The target is a DUF4177 domain-containing protein from Microbacterium, or possibly one domain of it. Its binding site spans a helix face and a neighboring strand.

Target sequence: MANRTRFITIDTRQYTEAAGEIASNRARQQREEDLNAYGTQGYALLSTVTIPTHDGLRIVDTLARTDESY

Starting minibinder, 82 residues: SNEKLLLLYSIKMVIRKIIRRAKKLGNQKIKDKAQELLVKVMEKIEANGGDPYENVPVDLDLSSYSDEQLKKLIKIIEKILA

Computed backbone of the complex, before any changes:
């Protein structure tokens, strides 16, 4: 039986400045919601990396799901 | 279309509000269904050429919604996303 693996990426922005605190908090809440939602659909978290930016960082999650297919 | 994509973004935000309200109500069944719909709407946004992580504001307050009102919203959303 051949399996197909699907990958998705969740990209979450965080800001270091105080003016971005509300946006950063909302983005982390959304990230948690997305991770949980994909988890109920059989996606597993494979990796999380952070990428520095000039005003903060990006949190990049890679998720995968293996489907049974021909 | 632009109109379909705006509708999908609005539905995504409503689904997030349902998840948050269902969590406060302790209703795992509603939360699970809303999480399923969240993945569906994100897939439809992407299929329509949108960025599934983009947000639009939605002025809808669910803080007083009951389990039955959330179930009604879920049914409407299911119909739209079908």
């Amino acid at each position: 039986m051949a399996n197909r693996t699907r990958f998705i990426t969740i990209d979450t922005r965080q800001y270091t400045e105080a003016a971005g605190e509300i946006a950063s908090n909302r983005a982390r809440q959304q990230r948690e919601e997305d991770l949980n939602a994909y988890g109920t659909q059989g996606y597993a978290l494979l990796s999380t990396v952070t990428i520095p930016t000039h005003d903060g960082l990006r949190i990049v999650d890679t998720l995968a799901r293996t489907d049974e297919s021909y | 279309s632009n109109e379909k994509l705006l509708l999908l973004y609005s539905i995504k935000m409503v689904i997030r509000k349902i998840i948050r309200r269902a969590k406060k109500l302790g209703n795992q069944k509603i939360k699970d269904k809303a999480q399923e719909l969240l993945v569906k709407v994100m897939e439809k946004i992407e299929a329509n050429g949108g960025d599934p992580y983009e947000n639009v504001p939605v002025d809808l307050d669910l803080s007083s919604y009951s389990d039955e009102q959330l179930k009604k919203l879920i049914k409407i959303i299911e119909k739209i996303l079908a």

All structures and binding changes described here come from computation, not experiment. Each candidate substitutes binder residues in the reference, the best design so far, and is compared with it.

## Candidate 1

Asn55 to Asp alters a loop residue hydrogen-bonded to target Gln30, while Lys72 to Ile alters a helix 3 residue without lasting target contact. The predicted effect on binding is unfavorable. No reliable complex emerges, and the two effects cannot be separated.

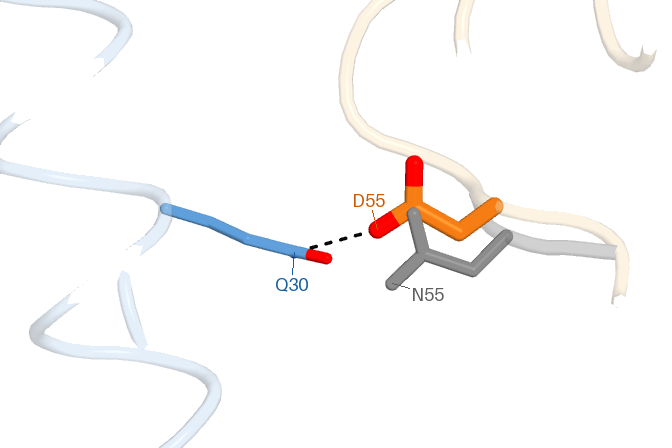
Asn55 to Asp, with the old side chain gray, the new one orange and target Gln30 blue. Here and below, any dashes link polar atoms that lie close in one sampled model; the text counts only contacts that most of the models share.

## Candidate 2

Leu38 to Met and Met42 to Arg replace helix 2 residues resting on target Ala37 and Asp34, respectively. The variant is predicted to reduce affinity greatly. Its placement is uncertain, so nothing shows that arginine pairs with the nearby aspartate.

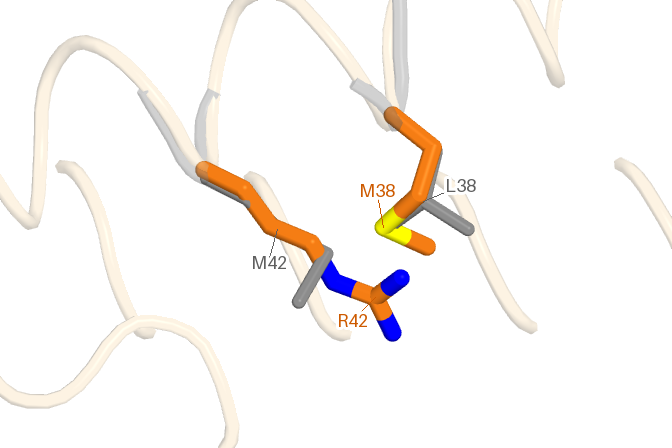
Leu38 to Met and Met42 to Arg, with the earlier binder overlaid on the new pose.

## Candidate 3

Arg16 to Leu accompanies Tyr53 to Lys. The arginine, in helix 1, touches target Gln30 and forms salt bridges with target Glu33 and Asp34; the tyrosine hydrogen-bonds to the target's Thr9 backbone and lies against its Ile10. Modelled binding gets much worse. No dependable pose remains, perhaps because the helix and strand contacts are disturbed together.

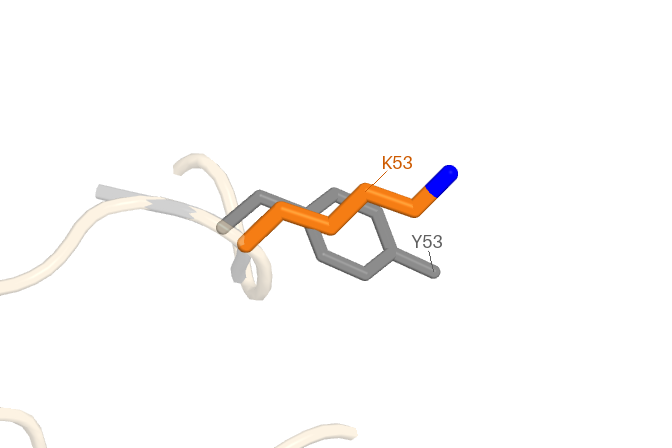
Tyr53 to Lys, with the earlier binder overlaid on the new pose.

## Candidate 4

Glu46 to Lys changes a helix 2 residue with no steady partner, and Tyr53 to Asn replaces the ring beside target Thr9 and Ile10. The target is predicted to find this binder a far tighter partner, and it becomes the reference.

Lys46 grazes target Phe7, while Asn53 lightly meets target Thr9, Ile10, Asp11 and Gln30. Such faint contacts do not explain the gain. A smaller loop residue or the reversed charge may let the binder settle better, but neither can be credited alone.

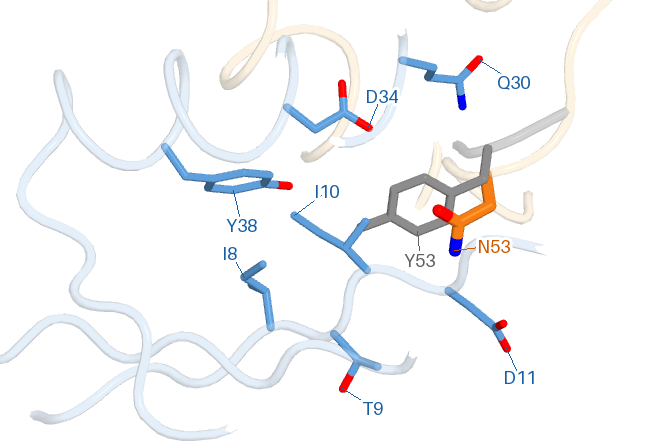
Tyr53 to Asn among target Ile8 to Asp11, Gln30, Asp34 and Tyr38.

## Candidate 5

Gln35 to Glu changes a helix 2 residue lying against target Ala37 and Thr40; Glu54 to Gly changes a loop residue without a regular partner. The computed verdict is strongly unfavorable, with no trustworthy pose. Added charge near an acidic helix or a more flexible loop could be responsible.

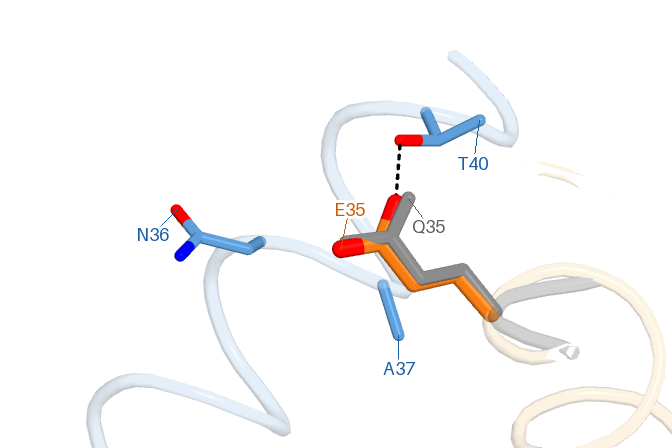
Gln35 to Glu beside target Asn36, Ala37 and Thr40.

## Candidate 6

Gln35 to Glu, again beside target Ala37 and Thr40, now joins Met42 to Lys, where methionine contacts target Asp34 and Tyr38. The pair is expected to lower affinity sharply. The bound arrangement is unclear, but both changes put charge where neutral side chains packed, which may be costly.

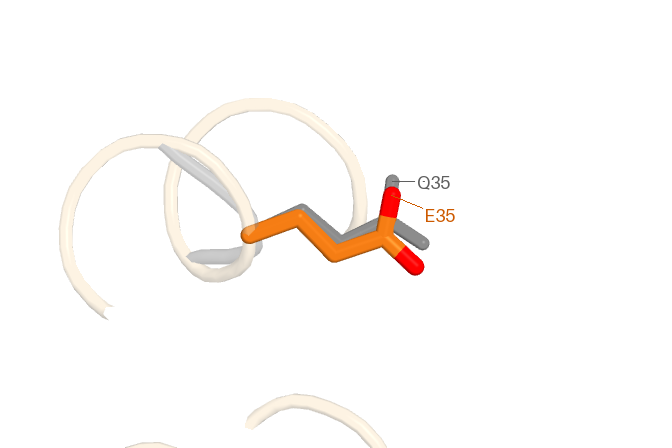
Gln35 to Glu, with the reference superimposed on the new pose.

## Candidate 7

Arg20 to Glu reverses the charge of a helix 1 residue that lies against target Glu33 in a salt bridge. Predicted binding becomes far weaker, and no convincing complex forms. This lone substitution probably turns attraction into repulsion.

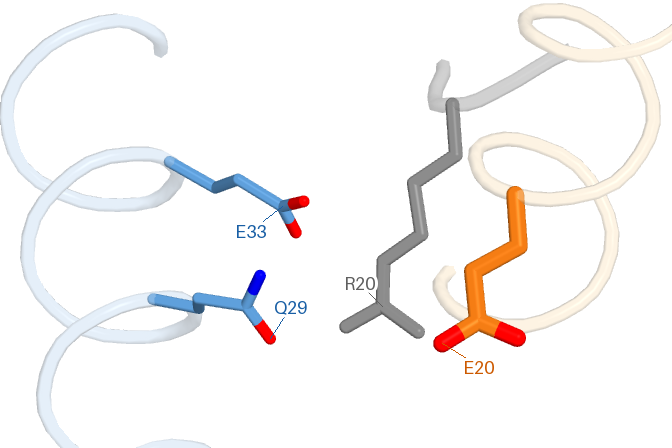
Arg20 to Glu near target Gln29 and Glu33.

## Candidate 8

Arg20 to Glu and Leu38 to Glu alter the partners of target Glu33 and Ala37. The modelled binder is a much looser partner, without a settled pose. The reversal at position 20 suffices for a large loss, so little is learned about position 38.

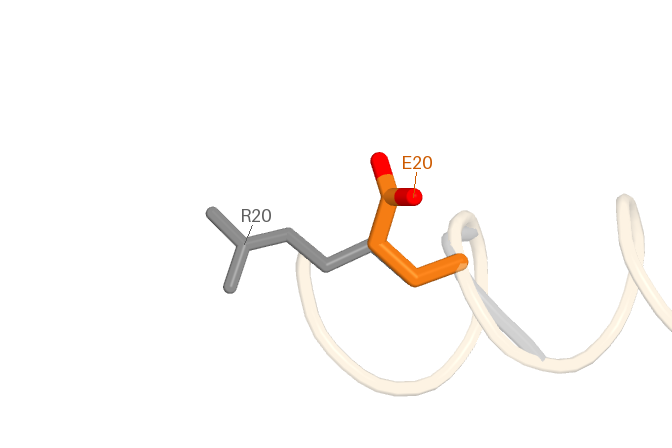
Arg20 to Glu, with the reference superimposed on the new pose.

## Candidate 9

Asn53 to Lys lengthens the residue brushing target Thr9, Ile10, Asp11 and Gln30. The prediction is strongly unfavorable. Yet Lys53 rests against target Asp11 and hydrogen-bonds to its backbone. These contacts may not repay the cost of drawing a charged group partly out of water.

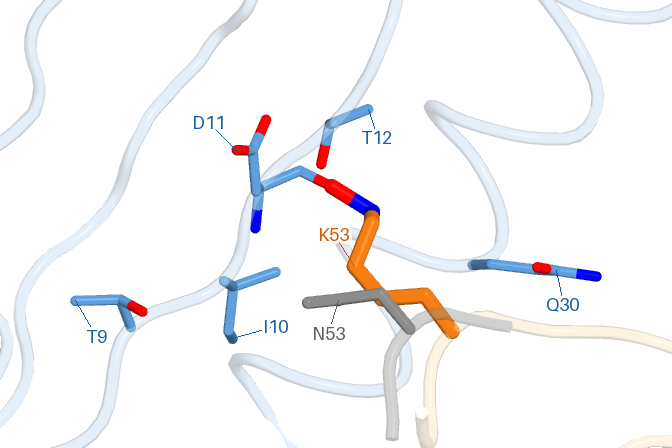
Asn53 to Lys beside target Thr9 to Thr12 and Gln30.

## Candidate 10

Asn55 to Asp, now alone, changes the amide hydrogen-bonded to target Gln30. The substitution is computed to reduce affinity. Asp55 still bonds to that glutamine, so the likelier problem is its negative charge near an acidic surface.

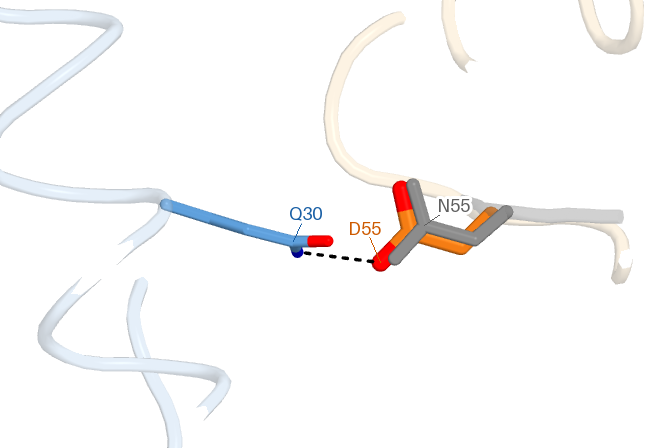
Asn55 to Asp beside target Gln30.

## Candidate 11

Asn53 to Leu replaces the amide skimming target Thr9 to Asp11 and Gln30 with a nonpolar group. Predicted binding stays about where it was, and the reference keeps asparagine. Leu53 packs against target Ile10 and Asp11, and its backbone hydrogen-bonds to target Gln30. Modest size and neutrality may matter more here than polarity.

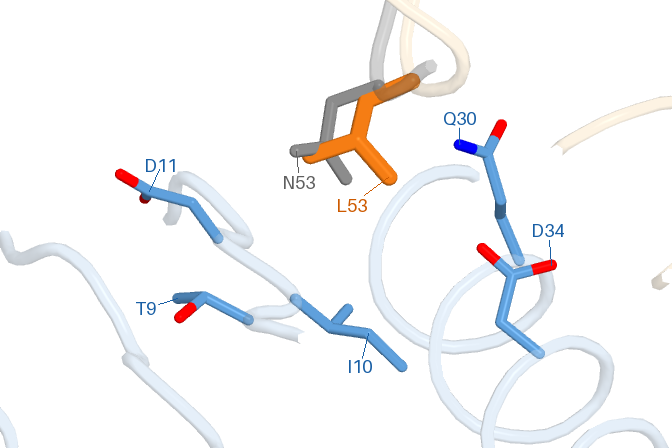
Asn53 to Leu with target Thr9, Ile10, Asp11, Gln30 and Asp34.

## Candidate 12

Glu43 to Ser replaces the salt-bridge partner of target Arg6, and Asn53 to Tyr returns the original ring where asparagine brushes the target's strand and Gln30. The target is expected to find this binder a far looser partner.

Ser43 has no lasting contact, Tyr53 resumes its contacts with target Thr9 and Ile10, and binder Met42 leaves target Tyr38. The missing bridge, the bulky ring or both may be responsible; retaining binder Lys46 does not prevent the loss.

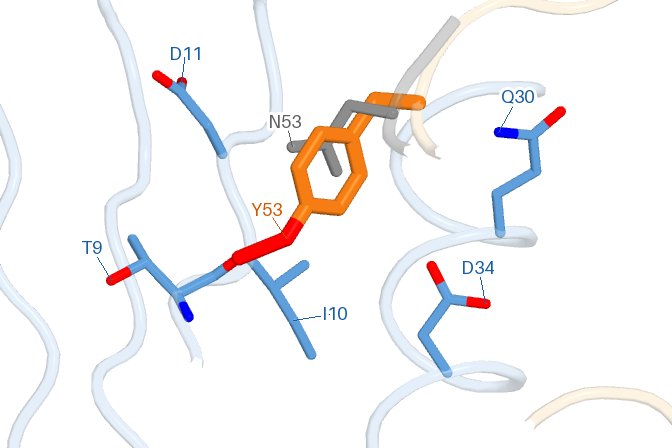
Asn53 to Tyr with target Thr9, Ile10, Asp11, Gln30 and Asp34.

## Candidate 13

Met42 to Lys changes the residue against target Asp34 and Tyr38, while Leu73 to Phe changes a helix 3 residue without steady target contact. The computed effect is strongly unfavorable, leaving the pose uncertain. Lost methionine packing is a plausible cause, though phenylalanine could also disturb the binder's fold.

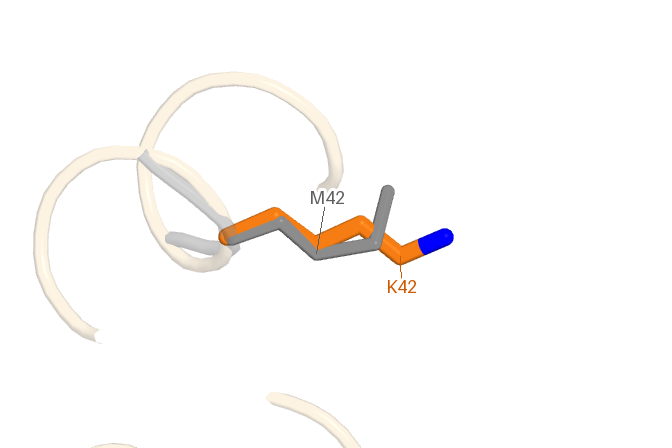
Met42 to Lys, with the reference overlaid on the new pose.

## Candidate 14

Arg16 to Tyr replaces the partner of target Gln30, Glu33 and Asp34, and Leu38 to Ala shortens the side chain on target Ala37. The variant has much lower predicted affinity and no reliable placement. Tyrosine cannot form arginine's salt bridges, which may explain the loss, although reduced packing could contribute.

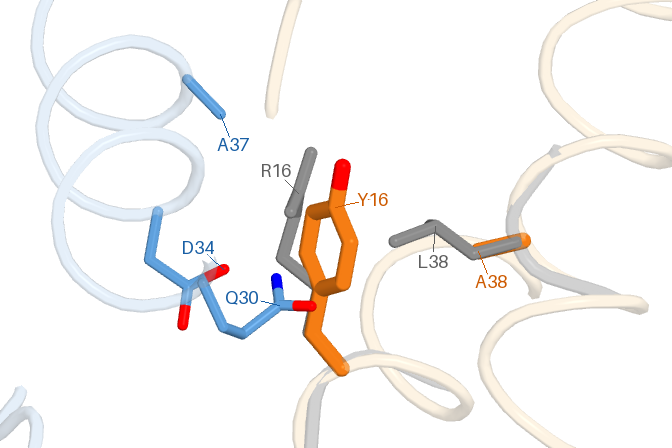
Arg16 to Tyr and Leu38 to Ala near target Gln30, Asp34 and Ala37, with the reference overlaid on the new pose.

## Candidate 15

Arg20 to Ser and Leu38 to Arg change the residues meeting target Glu33 and Ala37. Modelled binding gets much worse, and the complex is poorly defined. An arginine at position 38 apparently cannot stand in for the one removed, and it may itself crowd the interface.

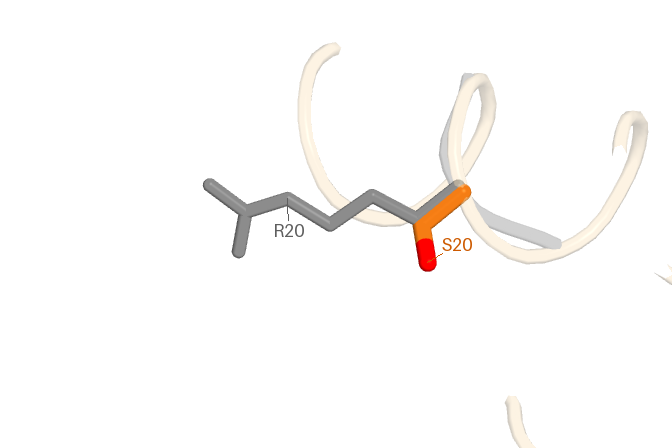
Arg20 to Ser, with the reference overlaid on the new pose.

## Candidate 16

Leu38 to Ile moves the branch point of the side chain resting on target Ala37. The binder is predicted to be a tighter partner and becomes the reference.

Ile38 only grazes target Asp34 and Ala37. Elsewhere, binder Glu43 gains a hydrogen bond to target Tyr43, and binder Lys46 and Asn53 gain bonds to the target backbone at Phe7 and Thr9, respectively. Binder Gln35 loses contact with target Thr40. The new shape may let the binder sit closer to the strand.

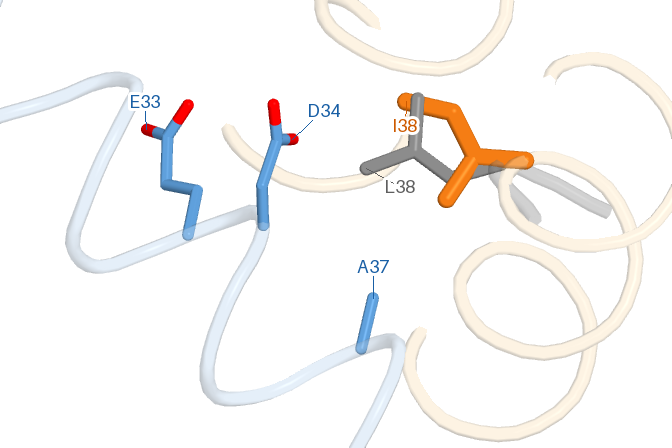
Leu38 to Ile beside target Glu33, Asp34 and Ala37.

## Candidate 17

Glu36 to Thr shortens a helix 2 residue lying against target Gln41. The predicted effect is neutral, so the reference stands. Thr36 keeps that contact and adds a hydrogen bond to it, while binder Asn53 stops packing against target Asp11. The gain and loss may offset each other.

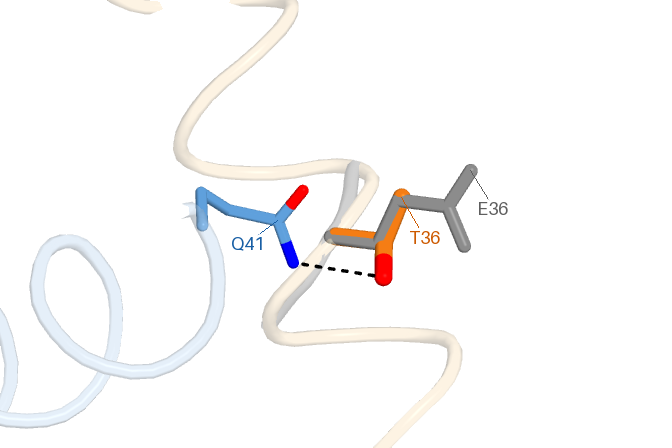
Glu36 to Thr beside target Gln41.

## Candidate 18

Val39 to Ser changes a helix 2 residue nestled among target Ala37, Tyr38 and Gln41. The substitution greatly reduces computed affinity, and no credible pose remains. Small, polar serine probably cannot replace valine's nonpolar packing.

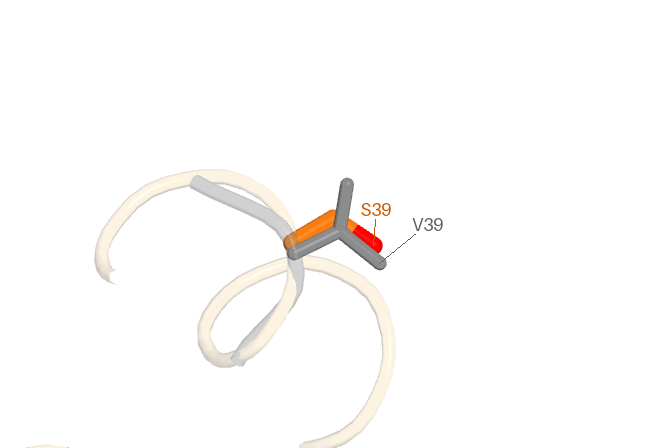
Val39 to Ser, with the reference superimposed on the new pose.

## What the predictions favor

The best design is candidate 16, carrying Leu38 to Ile, Glu46 to Lys and Tyr53 to Asn. It is predicted to bind far better than the starting design, through a confidently modelled interface.

Final sequence: SNEKLLLLYSIKMVIRKIIRRAKKLGNQKIKDKAQELIVKVMEKIKANGGDPNENVPVDLDLSSYSDEQLKKLIKIIEKILA

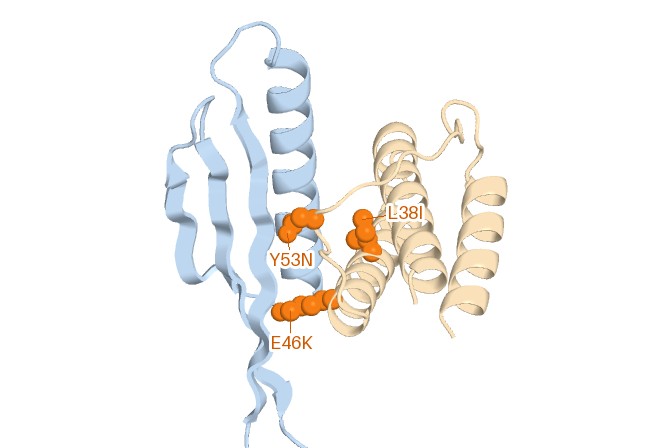
The final complex, with the target pale blue, the binder pale orange and side chains differing from the start as orange spheres.

Against the target's helix, the predictions favor arginines at binder positions 16 and 20, facing the acidic patch of target Glu33 and Asp34, and nonpolar Ile38, Val39 and Met42 on the binder's helix 2. Single substitutions support the choices at 20, 38 and 39; the evidence for binder Arg16, Gln35 and Met42 comes only from paired changes.

Toward the strand, the favored binder pairs Glu43 with target Arg6 and reaches the target backbone with Lys46, though neither is tested alone. Its loop does best with moderately sized, neutral residues: asparagine or leucine at 53 and asparagine at 55. Binder position 36 accepts glutamate or threonine.

The clearest things to avoid are negative charge at binder positions 20 and 55, lysine at 53 and serine at 39. A new hydrogen bond does not by itself improve predicted binding; the side chain's size and charge must also suit its surroundings.